Side-chain changes in a minibinder against a DUF3343 protein

The target was the DUF3343 domain-containing protein from Eubacteriales Family XIII. Incertae Sedis.

Target sequence: MSRANLEDSFFAMVFSCTTDTIETERTMQKNFKTMIIPTPREISKSCGFAIRFSDVDEEALVQSARGLEVPHALYRLSAKDEGGMRTARLIEDVS

Starting binder sequence: SDEALEEVRYLIQRFVKIYKNGEYDDYDLYEFLQELAKVLYNILYGEDDESEDESEYPRFTPDEYSAIMEYLKNERFEEAIEYLWDIIIRKVQ

Here is the predicted structure of the unmutated complex.
């Protein structure tokens, strides 16, 4: 079992509704390793599901995200600190 | 609608994938199931998806959650999917 989700940083893309999350994940899984996850608690405004991206260059992900026609926000979740907390850093918000 | 129920089926398949990849903790798994139940509830009661009382959404009991986890631990993934689907459907009907 990998501990990557618990201790490593990752990217999360969030949407206003579950349909957008699912359709976007279906599209982006063609070029990226994706998972649907519950929206991280550190991100407070979105529907309950988000897309996690693994093994990805940030620049490649941002360029691909700019091609999306649906409203979304892309975050970077830091690795957990000594207290077990992550920081959610907004990379881009495309309303 | 049939398209909406297919979204639930897709989310269940992705839930099993999270478990298979080992990219989870207990909070992630439980929260995924709770969010899934909310989606199904809103699909079936579409006019009620604007409800302001989240206590109306179905919750998995400890026994239901334990049964799902038992299937997953034993790598009985198709049985886990069927059990999860049945529980979700029953909870909102």
């Amino acid at each position: 079992m990998s501990r990557a989700n618990l201790e490593d940083s990752f990217f999360a893309m969030v949407f206003s509704c579950t349909t957008d999350t699912i359709e976007t994940e279906r599209t982006m899984q063609k070029n990226f390793k994706t998972m649907i996850i519950p929206t991280p608690r550190e991100i407070s405004k979105s529907c309950g599901f988000a897309i996690r991206f693994s093994d990805v260059d940030e620049e490649a992900l941002v360029q691909s995200a700019r091609g999306l026609e649906v409203p979304h926000a892309l975050y970077r979740l830091s690795a957990k600190d000594e207290g077990g907390m992550r920081t959610a850093r907004l990379i881009e918000d495309v309303s | 609608s049939d398209e909406a129920l297919e979204e639930v089926r897709y989310l269940i398949q992705r839930f099993v994938k999270i478990y298979k990849n080992g990219e989870y903790d207990d909070y992630d798994l439980y929260e995924f199931l709770q969010e899934l139940a909310k989606v199904l509830y809103n699909i079936l009661y579409g006019e009620d998806d604007e409800s302001e009382d989240e206590s109306e959404y179905p919750r998995f009991t400890p026994d239901e959650y334990s049964a799902i986890m038992e299937y997953l631990k034993n790598e009985r993934f198709e049985e886990a999917i069927e059990y999860l689907w049945d529980i979700i459907i029953r909870k909102v009907q």

All structures and outcomes were computed rather than measured, and real binding may differ.

1. The first variant changed binder Tyr10 to Phe, Glu23 to Asn and Asp25 to Asn. Tyr10 had hydrogen-bonded to target Glu25 and Gln29, while the others met target Asn5 and Leu6. The predicted interface became far weaker than that of the starting design, the initial reference. No reliable placement emerged, possibly in part because the tyrosine hydroxyl was lost.

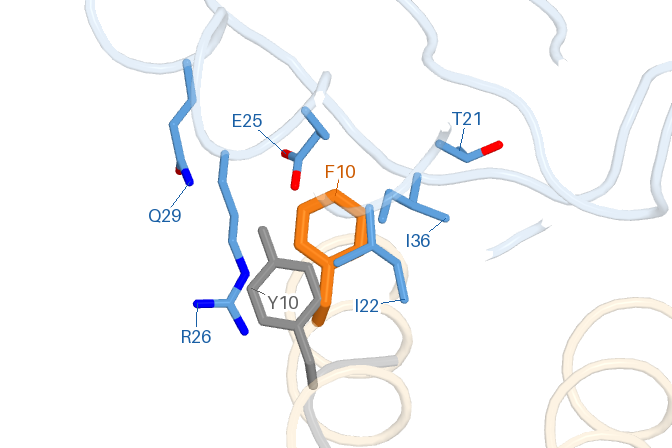
Tyr10 to Phe, overlaid on the earlier pose near target Glu25 and Gln29, with the old side chain gray, the new orange and target residues blue. The close-ups each come from a single predicted structure, whose polar contacts are dashed; some don't hold up in repeat predictions, and the text doesn't count them.

2. Binder Leu11 was changed to Val, Tyr24 to Phe and Phe32 to Leu. Leu11 and Phe32 had both rested against target Ile36 and Phe49. Modelled affinity fell steeply. The binding mode became uncertain, perhaps because smaller side chains covered this hydrophobic patch poorly.

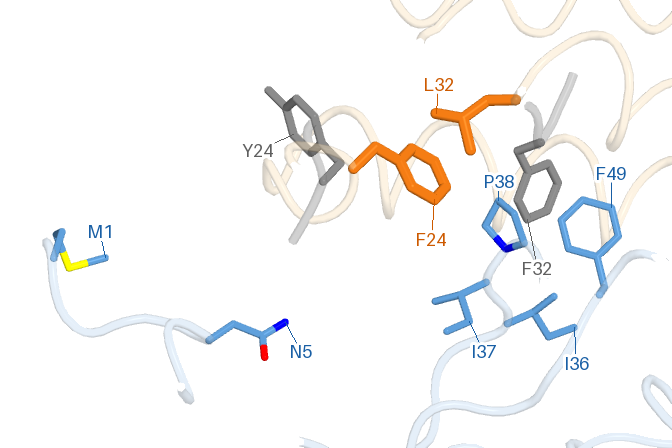
Phe32 to Leu and Tyr24 to Phe, with target Asn5, Ile36 and Phe49.

3. This variant changed binder Arg14 to Leu, Tyr24 to His, Asp25 to Gly and Phe32 to Tyr. Arg14 had formed a salt bridge with target Glu25, and Phe32 had covered target Ile36 through Pro38. The changes yielded a far looser predicted binder. It lacked a dependable pose, and a hydroxyl at position 32 may have suited its nonpolar surroundings badly.

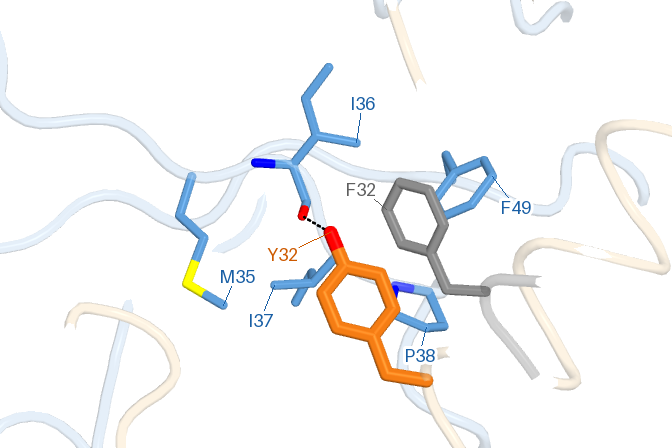
Phe32 to Tyr, with target Ile36, Pro38 and Phe49.

4. Binder Arg14 was changed to Glu, Asn21 to Asp and Leu36 to Glu. The latter two had grazed target Met35 and Phe49, respectively. Computed binding strength was far below the reference. Contacts could not be assigned, but acids beside target Glu25 and hydrophobic residues were plausibly unfavorable.

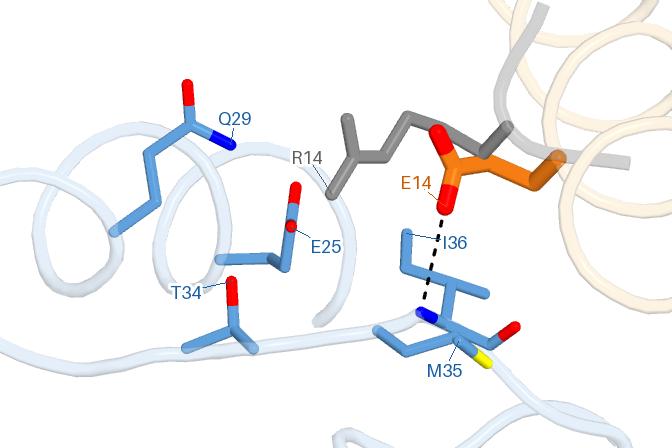
Arg14 to Glu, with target Glu25 and Thr34.

5. The binder received Arg14 to Ser, Tyr24 to His, Glu35 to Ala and Asp49 to Glu. Glu35 had lain against target Gly48 and Phe49, whereas Asp49 had no lasting partner. Introducing these changes raised predicted binding, and the variant became the reference. Ser14 touched target Ile36, Ala35 met target Phe49, and Glu49 hydrogen-bonded to target Thr18. The new bonds and the removal of charge from a nonpolar contact may have outweighed the lost Arg14 salt bridge.

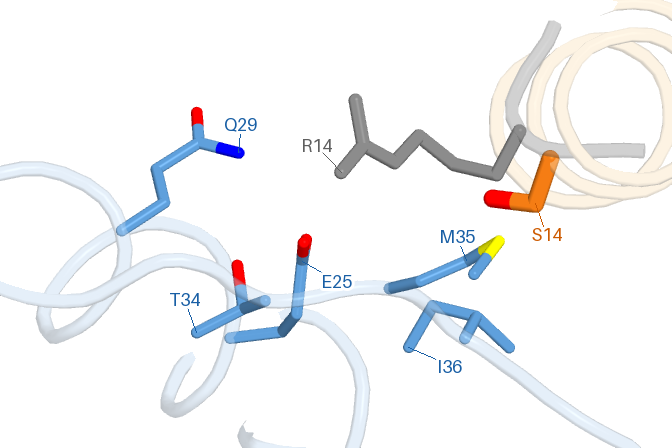
Arg14 to Ser, with target Glu25 and Ile36.

6. Binder Ile18 was changed to Leu, Glu31 to Asp and Met69 to Lys. Only Ile18 had steadily touched the target, at Met35. The modelled interface became stronger, and all three changes were carried forward. Leu18 additionally reached target Ile37, Asp31 met target Pro38 and Arg41, and binder Asp25 paired with target Lys80. Wider hydrophobic coverage and new salt bridges probably contributed.

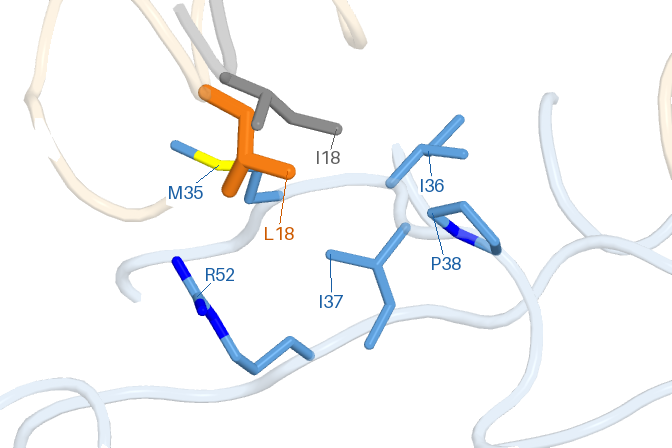
Ile18 to Leu, with target Met35 and Ile37.

7. This variant changed binder Glu7 to Ala, Lys17 to Val, Phe32 to Leu and Ala35 to Thr. Glu7 had hydrogen-bonded to target Thr19, and the others had touched target Met35 or Phe49. Predicted affinity slipped. The binder shifted and those contacts faded, suggesting poorer anchoring by both interface helices.

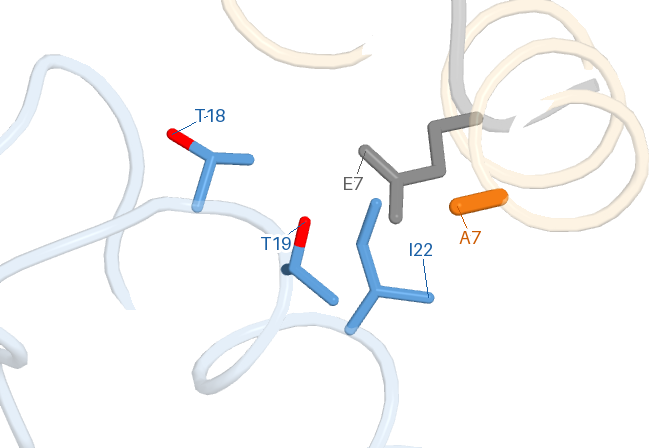
Glu7 to Ala, with target Thr19 and Ile22.

8. Binder Glu7 was changed to Trp, Asn21 to Phe and Leu36 to Tyr. Glu7 had lain against target Thr19 and Ile22, while the others made only glancing contacts. The result was a far looser binder in the model. No trustworthy pose remained, possibly because the rings crowded the interface.

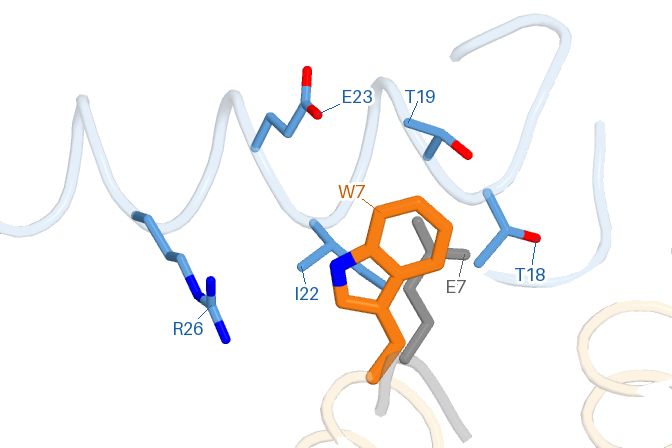
Glu7 to Trp, with target Thr19 and Ile22.

9. The binder received Asp31 to Ser, Phe32 to Ile and Leu36 to Phe. Asp31 had paired with target Arg41, and Phe32 had touched target Phe49. Expected binding strength was lower than for the reference. Ile32 met target Pro38 and Phe36 met target Phe49, apparently without compensating for lost salt bridges to target Arg41 and Lys80.

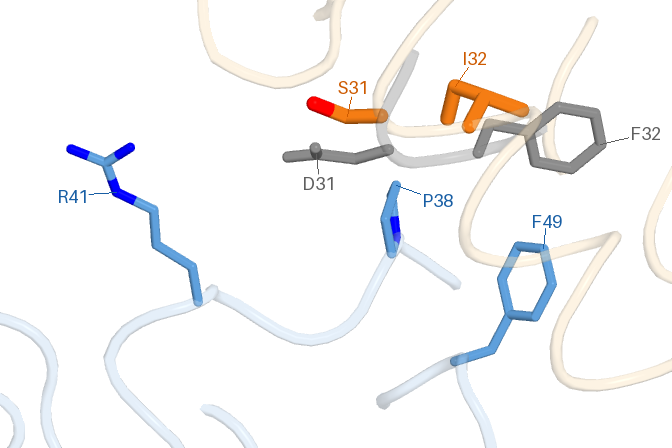
Phe32 to Ile and Asp31 to Ser, with target Pro38, Arg41 and Phe49.

10. Binder Glu7 was changed to Thr, Glu23 to Lys, Asp25 to Ser and Tyr30 to Glu. The three original acids had engaged target Thr19, Arg52 and Lys80, respectively. Introducing the changes lowered computed binding. The binder moved, and Lys23 lay near the like-charged target Arg52. Losing those polar interactions probably outweighed a new bridge from binder Asp26 to target Lys80.

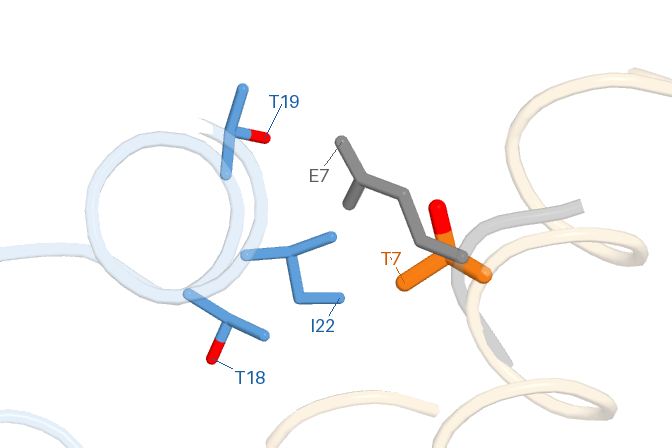
Glu7 to Thr, with target Thr19 and Ile22.

11. This variant changed binder Glu7 to Arg, Leu36 to Arg and Val39 to Tyr. Glu7 had bonded to target Thr19, and Val39 had touched target Phe49. The predicted interface became far weaker. Arg7 paired with target Glu23, and Arg36 and Tyr39 met target Gly48 and Phe49. However, the pose shifted and the Thr19 hydrogen bond disappeared, suggesting that the added bulk disturbed the fit.

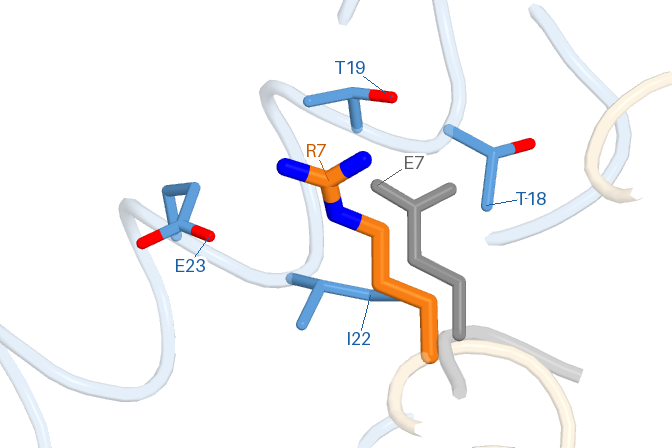
Glu7 to Arg, with target Thr19 and Glu23.

12. Binder Ser14 was changed to Thr, Leu18 to Gln and Glu23 to His. Leu18 had covered target Met35 and Ile37, and Glu23 had paired with target Arg52. Modelled affinity was roughly preserved, and the reference stood. In a shifted pose, Gln18 hydrogen-bonded to the backbone of target Ile36 and His23 touched target Met35, perhaps balancing the lost contacts.

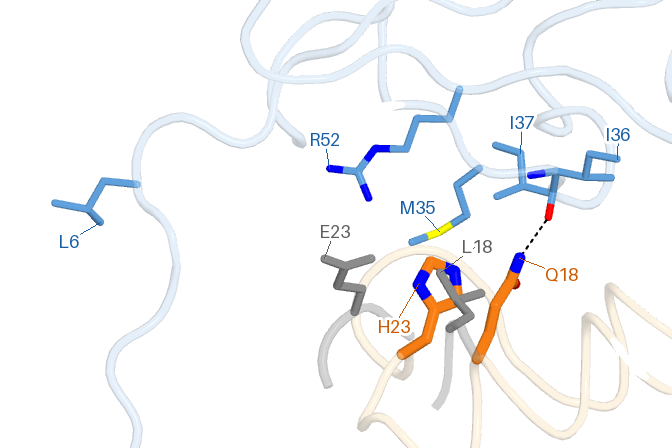
Leu18 to Gln and Glu23 to His, with target Met35, Ile36 and Arg52.

13. The binder received Leu18 to Trp, Tyr27 to Glu and Asp28 to Glu. Tyr27 had leaned on target Arg41, and Asp28 had grazed target Pro38. These changes yielded a tighter predicted binder, which became the reference. As the pose adjusted, Trp18 spanned target Met35, Ile37 and Pro38. Glu27 formed salt bridges with target Arg41 and Lys80, and Glu28 with target Lys80 and Arg86. Both the broad ring and the complementary charges may have helped.

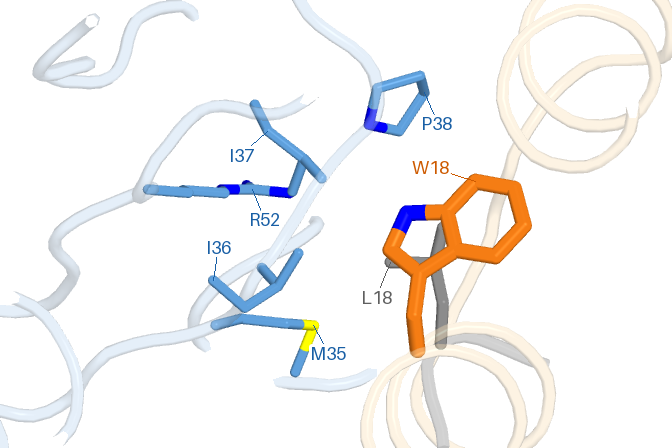
Leu18 to Trp, with target Met35, Ile37 and Pro38.

14. Binder Asn21 was changed to Leu, Glu27 to Trp and Ala35 to Phe. Their target partners had included Met35, Arg41 and Phe49, respectively. Computed binding strength was far lower than for the reference. Leu21 and Phe35 kept the earlier contacts, but Trp27 held none and binder Glu28 lost target Arg86, implicating the disrupted salt bridges.

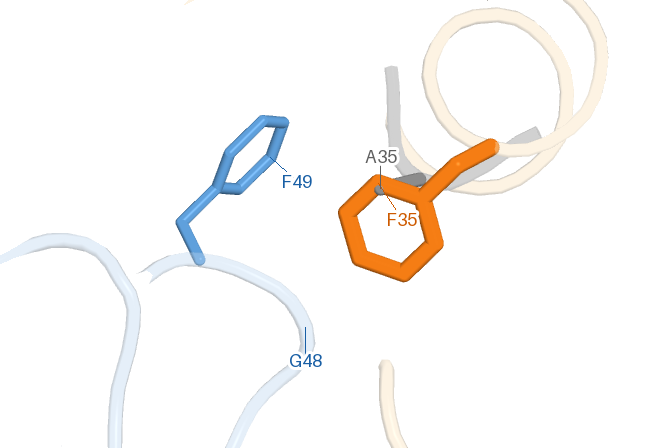
Ala35 to Phe, with target Gly48 and Phe49.

15. This variant changed binder Glu23 to Lys, Tyr45 to Leu and Tyr65 to Leu, none of which had steadily touched the target in the reference. The changes left predicted binding essentially intact and were not retained. The new residues also lacked stable partners, which probably explained the tolerance.

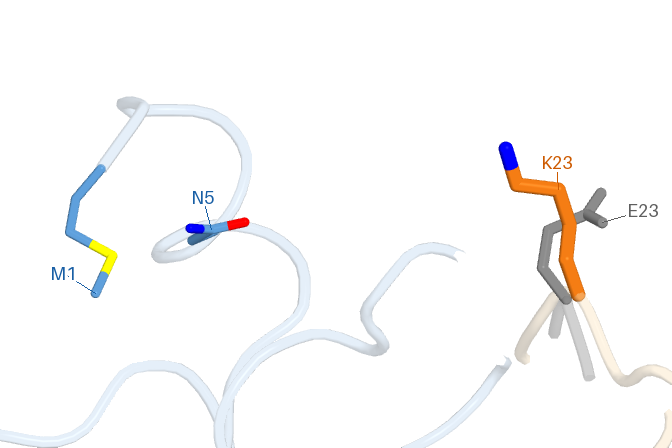
Glu23 to Lys, with target Met1 and Asn5.

16. Binder Asp2 was changed to Glu, Tyr57 to Glu and Glu75 to Lys, all at positions without persistent target contacts. The modelled interface became weaker. The replacements made no such contacts either. Binder Glu6 lost its bridge to target Arg26 amid other rearrangements, but the contacts offered no direct explanation.

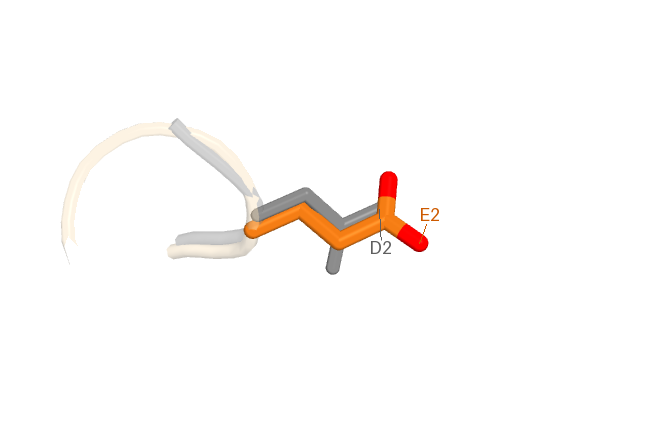
Asp2 to Glu, with no target residue near enough to draw.

17. The binder received Lys17 to Leu, Glu27 to Met and Phe32 to Leu. On the target, these had engaged the Thr34 backbone, Arg41 and Lys80, and the patch around Phe49, respectively. Predicted affinity dropped sharply. In the shifted pose, Leu17 still touched target Met35, but Met27 and Leu32 disengaged, so polar and hydrophobic losses probably combined.

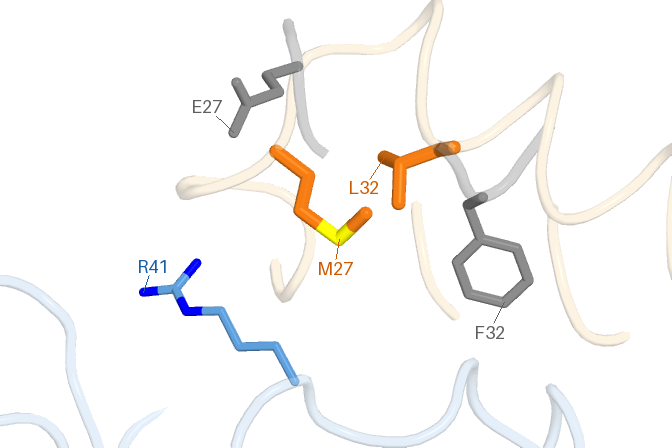
Phe32 to Leu and Glu27 to Met near target Arg41, with the old binder overlaid on the new pose.

18. Binder Asn21 was changed to Ile, Glu27 to Tyr and Leu36 to Phe. Asn21 had touched target Met35, and Glu27 had bridged target Arg41 and Lys80. The changes yielded a far looser modelled binder. Ile21 and Phe36 added no contacts and Tyr27 found no steady partner, again suggesting that the lost charge mattered.

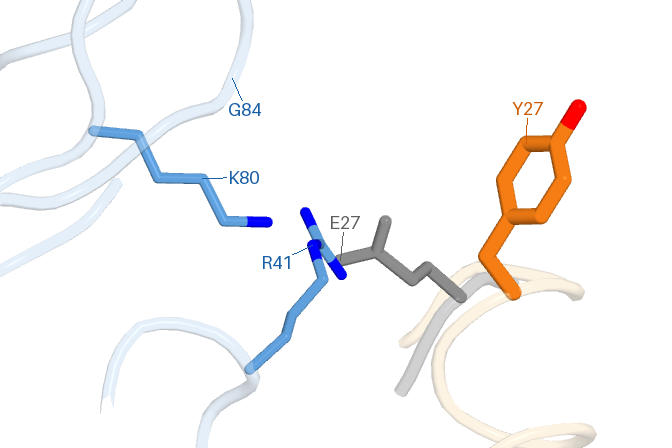
Glu27 to Tyr, with target Arg41 and Lys80.

Variant 13 was the best design overall, with a confidently modelled interface and far better predicted binding than the start. It carried Arg14 to Ser, Ile18 to Trp, Tyr24 to His, Tyr27 to Glu, Asp28 to Glu, Glu31 to Asp, Glu35 to Ala, Asp49 to Glu and Met69 to Lys.

Final binder sequence: SDEALEEVRYLIQSFVKWYKNGEHDDEELYDFLQALAKVLYNILYGEDEESEDESEYPRFTPDEYSAIKEYLKNERFEEAIEYLWDIIIRKVQ

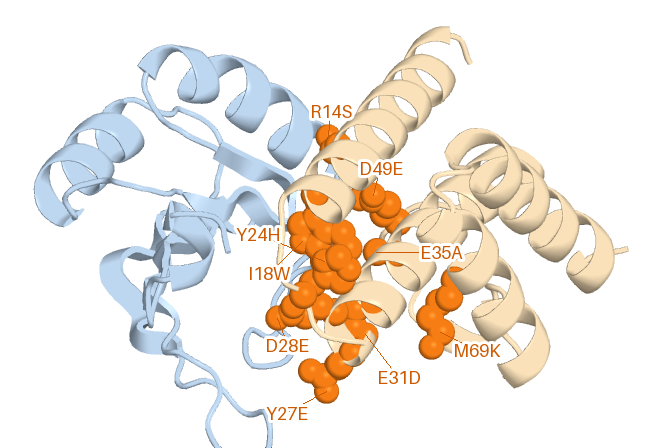
The final complex, with the target pale blue, the binder pale orange and side chains differing from the start as orange spheres.

Because changes always came in groups, individual roles remained inferences. The predictions favored a hydrophobic center, in which binder Leu11, the aromatic Tyr10, Trp18 and Phe32, and the small Ala35 and Val39 covered target Ile22, Met35 through Pro38, and Phe49. Beside it they favored acids at binder positions 25, 27, 28 and 31, facing target Arg41, Lys80 and Arg86, together with hydrogen bonds from binder Glu7 and Glu49 to target Thr19 and Thr18. They disfavored every variant that replaced binder Glu7, Glu27 or Phe32, or put a charged or aromatic side chain in place of binder Leu36.